Client: My target is a EutP/PduV family microcompartment system protein from Enterococcus malodoratus. The site spans helices and loops, mixing hydrophobic and charged side chains.

Target: MRRHIMIMGPANSGKSTAANWLNETNRTLKKTQDTIYGKYTIDTPSAYLENDWMYRYLFSISQTAGRLLCLVDGKRTTNLYPPNFVKAFNCPAVGLIKSPDTEDEKRIAIEYLKAAGVDEWYVFDLKDEKLKTMKDQWIAELGGKDEVYH

Starting minibinder: SMIENFKDFLKPVAKFAPKNGLNVAKVVINTIENYLDAISGFKKMISDMAEMIESSDDDEEDEEQLERLEELLEDYDEFEEELKKILDKYKKSQ

Predicted complex (target, then binder):
């Protein structure tokens, strides 16, 4: 059963903020390298993306995920996602762009996502009503249809 | 394709890097070297996953994933060849 949104991204890409946003929590960021489970989320350590020998942990975790949330920051000079990375997973991916300060930063973040094989993305802006609608939809889709009378 | 996405990425790099005092050739070289390293590690993992899927009880989801992984491995071989050509070009111009 695919009950969670798996969150991944480089260090300082806003993973803890995104997890709080999806779970509607205010948890303080902890100094840990462990995977953190929330009501709707699996927050994966940036190390699993930063070290290619740890990709197996991302694949293993993804077996219980209904969606990948790929965080990016256009201020980075390199793309940590391998080309077409998300195509190896068995669930759909969506990108979330950390607060770009310029159009160039937004454009670079989009190119990082496209290179990773992600074809849907949003700027992470809590005031964006479309993003809030998408959040509710992603959560509603977890586990396929909701469990019915068991 | 992966090579087309990489070429599309180069467009904003050419504009953005000089604005921030960055050498375009060095950014391109670093990007390619990072991709080649990441692809090498990812291919090992994909190959290990494919072997596990082949040795397990089949179902339709496993067979579809195996096909995607095998196609991805082939696409990576082609992409690596193209990246190495571009890398050689930029290193010779240094």

Consultant: Everything I say about structure and binding comes from computed predictions, not laboratory measurements. Binder helix 1 lies along target D104 to K114, while helices 2 and 3 meet target Y55, F59 and the stretch from N79 to N90.

Client: Take each candidate against the best design so far. Does F9M/G41S leave binding unchanged?

Consultant: No, predicted binding rises sharply, and both substitutions carry forward. Binder M9 keeps the ring's contacts with target E111 and Y112 and adds N79. Serine's hydroxyl hydrogen-bonds to target D52, which glycine only grazes. Either change could explain the gain.

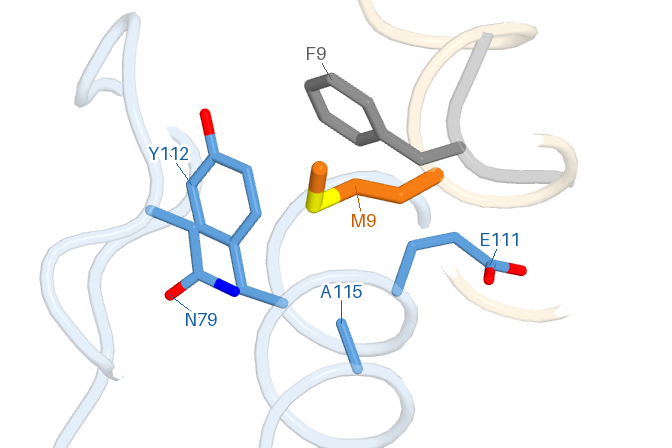
F9M, with the old side chain gray, the new one orange, and target N79, E111 and Y112 blue. Here and below, any dashes link polar atoms that lie close in one sampled model; the text follows the consensus of the predictions, so the two can differ.

Client: Choose one label for M2E/D8R/F42S/Q65M: beneficial, detrimental, or neutral.

Consultant: Strongly detrimental, as modelled. The binder shifts, and its small S42 loses the phenylalanine's packing against target Y55 and A88. Binder M65 only skims target N90, although E2 gains a hydrogen bond to target N84. Lost hydrophobic bulk is a plausible cause.

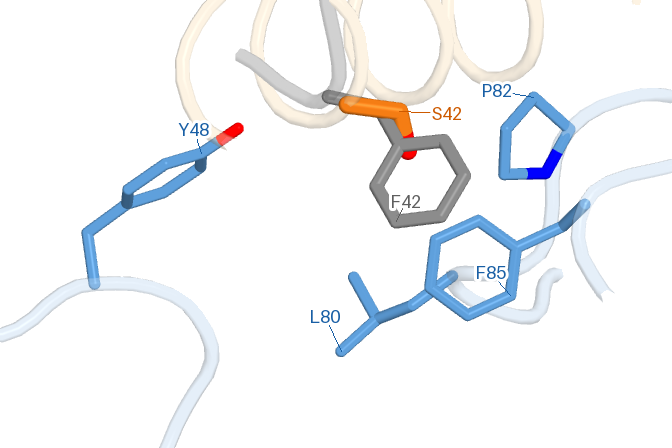
F42S near target P82 and F85, with the old binder laid onto the new pose.

Client: Classify F42A/M45F/L72E as affinity-enhancing, affinity-reducing, or neutral.

Consultant: Severely affinity-reducing in the prediction. No reliable placement emerges, so the new contacts are unknown. Alanine removes the ring lying against target Y55, F85 and A88, and glutamate replaces a leucine resting on target K87 and A88. Both may erode hydrophobic packing.

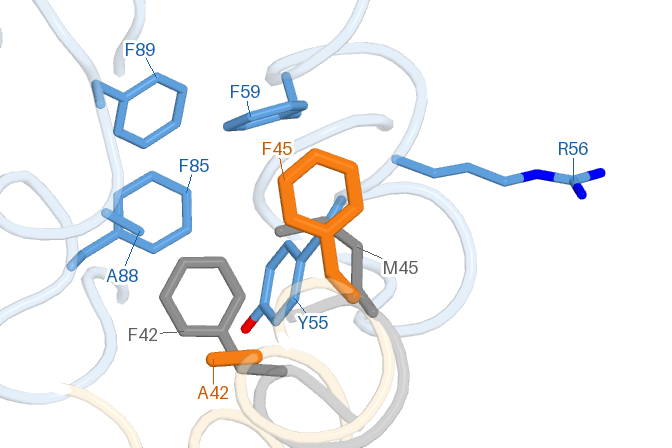
F42A/M45F laid onto the earlier pose, near target Y55, F59 and F85.

Client: Can you tell me whether M9K/M49L/E61L/R68H damages the interface?

Consultant: Yes, binding is expected to suffer badly, with no dependable pose. Lysine puts charge where methionine meets target Y112, and histidine may be too short for arginine's hydrogen bonds to target N90 and the K87 backbone. Neither explanation is isolated.

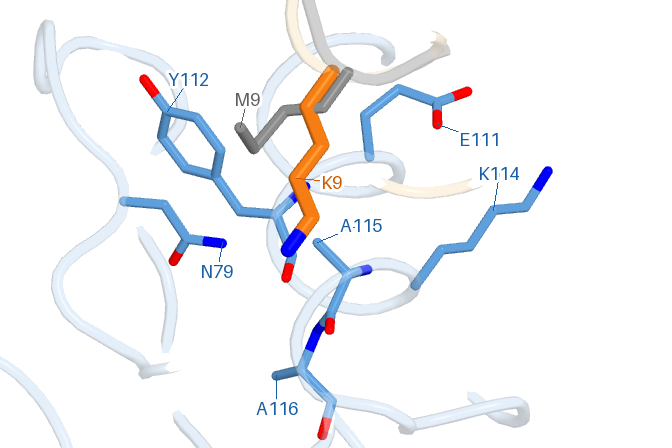
M9K laid onto the earlier pose, near target N79, E111 and Y112.

Client: Does V27L/Q65S/R68H/F79D leave binding unchanged?

Consultant: No, predicted binding falls steeply, and the placement is uncertain. Shortening binder Q65 and R68 may loosen their hold on target N90, while aspartate is a poor replacement for a ring covering target P83.

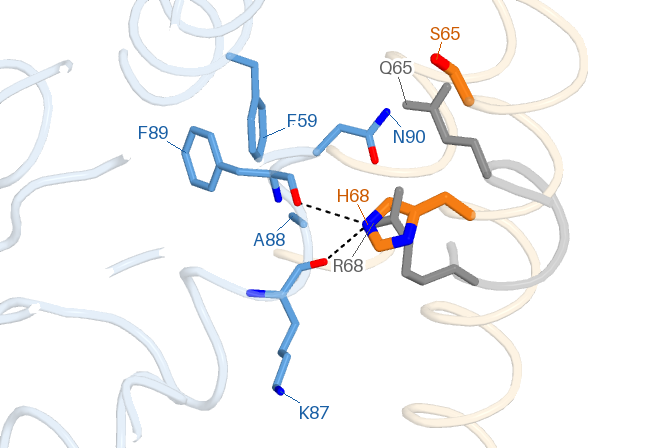
R68H/Q65S with target K87, A88 and N90.

Client: Is A38Q/M49F/Q65H beneficial, detrimental, or neutral?

Consultant: Beneficial in the model, making this the best design so far. Binder Q38 keeps alanine's contact with target P82 and hydrogen-bonds to the L80 backbone. Binder H65 stays against target N90 and adds a bond to the A88 backbone. Phenylalanine, like methionine, meets target F59. The backbone bonds may help, though the substitutions share the credit.

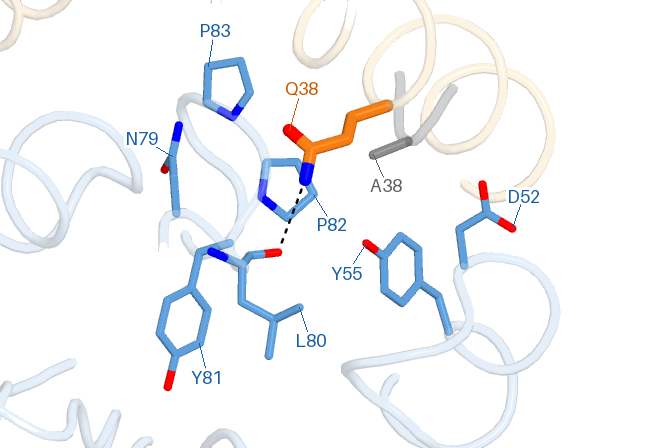
A38Q with target Y55, L80 and P82.

Client: How would you classify the effect of P12A/F16V/M45Y/E64R on affinity?

Consultant: Affinity-enhancing, by prediction, so all four carry forward. Binder Y45 spreads across target D52, W53 and Y55, where methionine meets only W53, and that broader coverage may help. The smaller binder A12 and V16 both touch target I108, and binder K19 gains a salt bridge to target D104. The new arginine makes no lasting contact.

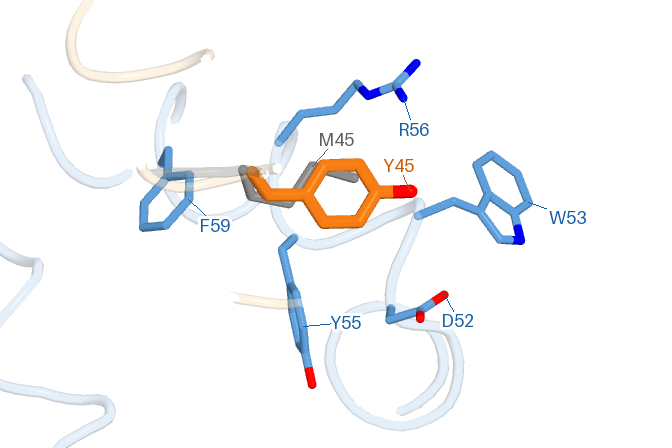
M45Y with target D52, W53 and Y55.

Client: Would K15Q/Q38W/Y45R/F49Y damage the interface?

Consultant: No, modelled binding holds, though without a gain the candidate is set aside. Binder Q15 trades a salt bridge to target D104 for a hydrogen bond to R107. Tryptophan covers target N79 through P82, arginine pairs with target D52, and tyrosine bonds to target Q63. Lost packing on target A88 may offset these additions.

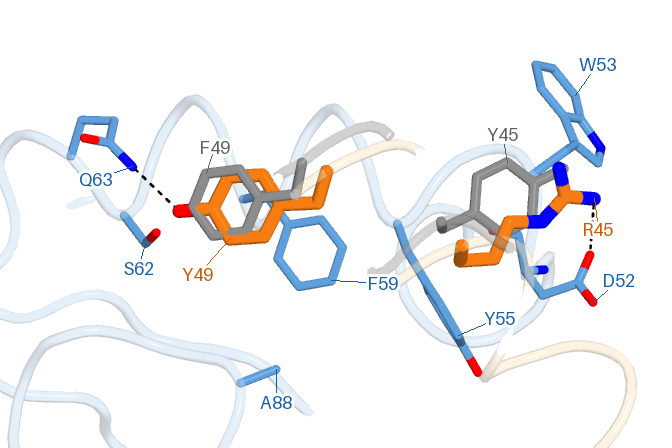
Y45R/F49Y with target D52, F59 and Q63.

Client: Does M9Q/F49Y leave binding unchanged?

Consultant: Yes, essentially unchanged in the prediction. Glutamine, similar in length to methionine, still rests on target E111 and Y112. Tyrosine keeps target F59 and bonds to Q63 without evident benefit.

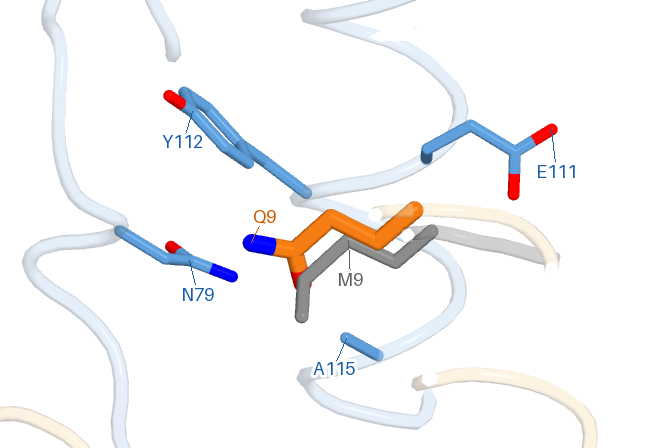
M9Q with target E111 and Y112.

Client: Which label fits M2F/E61D: beneficial, detrimental, or neutral?

Consultant: Neutral, as computed. Phenylalanine takes methionine's place against target N84. Aspartate preserves the hydrogen bond to target N90 and adds a salt bridge to target R2, perhaps too exposed to matter.

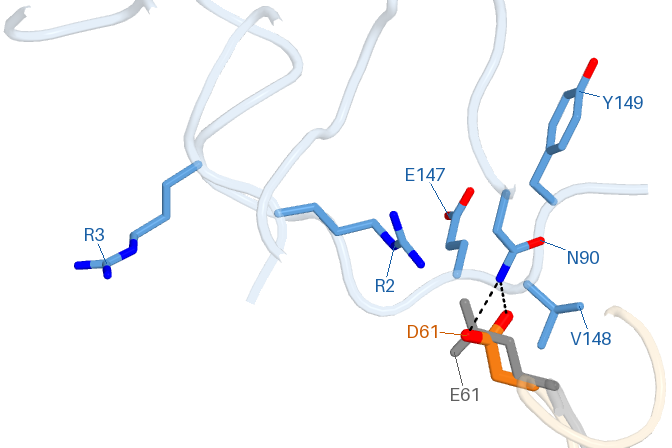
E61D with target R2 and N90.

Client: Classify D8N/Y45Q by its effect on affinity.

Consultant: Predicted to be neutral. Asparagine removes both attraction to target K114 and repulsion from E111, which may cancel. Binder Q45 retains packing on target W53 and Y55 and bonds to the nearby backbone, apparently standing in for the ring.

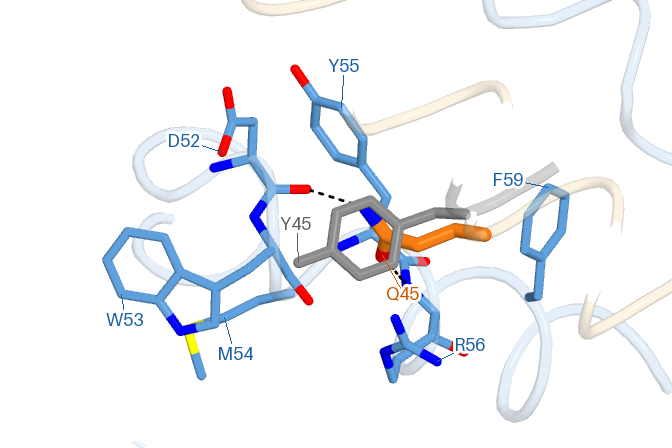
Y45Q with target D52, W53, Y55 and R56.

Client: Can you say whether M9Y/Y35T/Y45R/L72D harms the interface?

Consultant: No, binding is expected to hold. Binder Y9 and T35 keep their predecessors' partners. Aspartate gives up most of leucine's contact with target K87 and A88, while arginine adds a possibly compensating salt bridge to target D52.

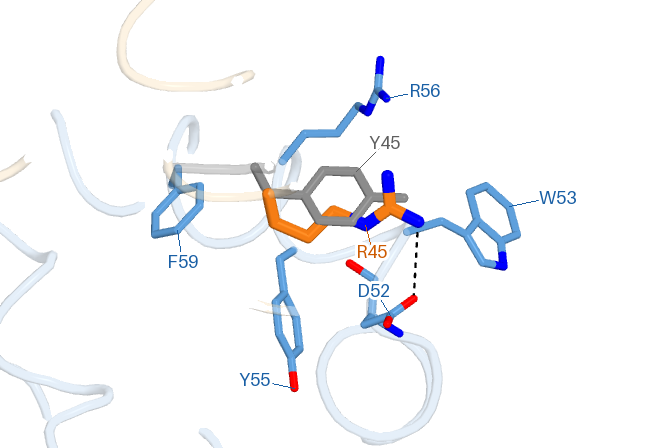
Y45R with target D52, W53 and Y55.

Client: Does binding stay the same with M2F/F42L/E61D/R68M?

Consultant: Yes, roughly, in the model. Binder L42 loses target F59 and A88 but keeps Y55, P82 and F85, suggesting that a sizeable aliphatic side chain suffices. Methionine forfeits arginine's hydrogen bonds to target F89 and N90, so these seem dispensable here.

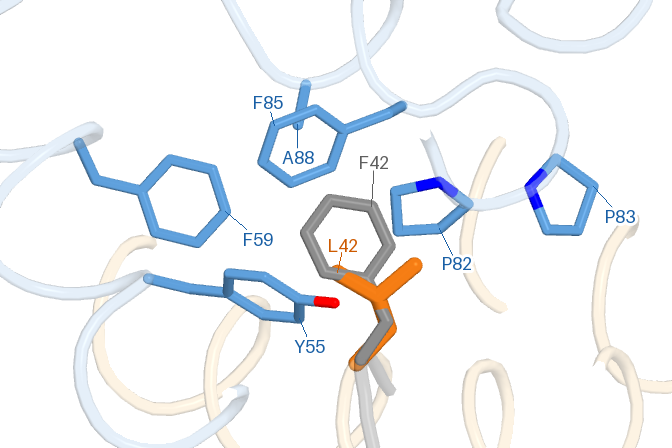
F42L with target Y55, P82 and F85.

Client: Choose a label for Y45V/F49R.

Consultant: Neutral, by prediction. Valine keeps target Y55 and exchanges D52 and W53 for R56 and F59. Binder R49 leaves target F59 and just brushes Q63, so valine may be covering for the missing phenylalanine.

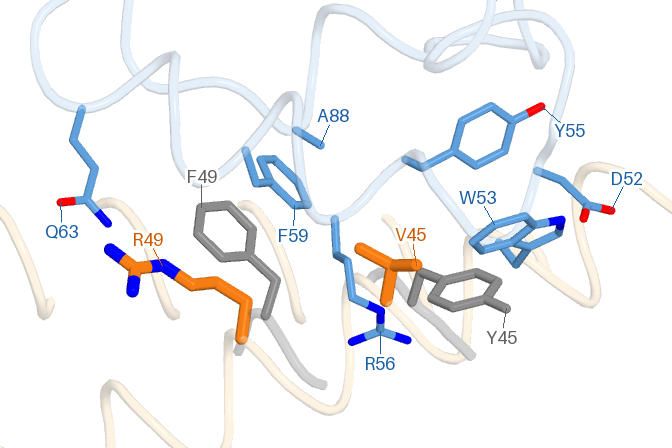
Y45V/F49R with target Y55, R56, F59 and Q63.

Client: Is D8N/K15D/R68K/E81K affinity-enhancing, affinity-reducing, or neutral?

Consultant: Neutral, as modelled. Reversing the charge at binder position 15 moves its salt bridge from target D104 to R107. Binder K68 keeps the bond to the target F89 backbone but loses N90. Asparagine drops the pairing with target K114, and binder K81 has no stable partner.

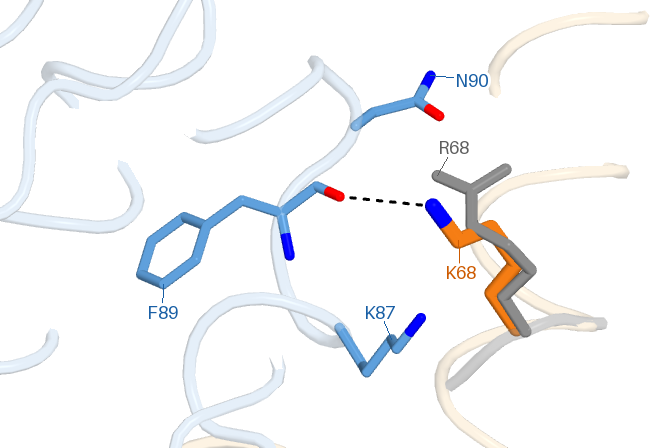
R68K with target K87, F89 and N90.

Client: Which design comes out best overall?

Consultant: The one carrying F9M/P12A/F16V/A38Q/G41S/M45Y/M49F/E64R/Q65H. Its interface is confidently modelled, and it is predicted to bind far better than the start.

Sequence: SMIENFKDMLKAVAKVAPKNGLNVAKVVINTIENYLDQISSFKKYISDFAEMIESSDDDEEDERHLERLEELLEDYDEFEEELKKILDKYKKSQ

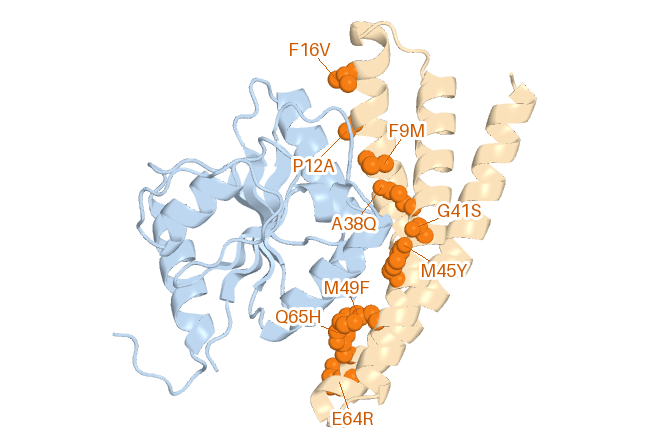
The final complex, with the target pale blue, the binder pale orange, and side chains differing from the start as orange spheres.

Client: What does this target want from a binder?

Consultant: The predictions favor a hydrophobic center, with phenylalanine or leucine at binder position 42 against target Y55, P82 and F85, and binder I39, Y76 and F79 around target P83. Around that, they favor hydrogen-bond donors: binder S41 for target D52, and binder H65 and R68 for target A88 to N90.

Binder position 9 accepts uncharged methionine, glutamine or tyrosine against target E111 and Y112. Binder Y45 and F49 cover the target helix from D52 to F59, though both positions tolerate variety, and extra salt bridges bring no clear predicted gain.

The predictions argue against serine or alanine at binder position 42, lysine at 9, histidine at 68 and aspartate at 79, although each appears only alongside other substitutions.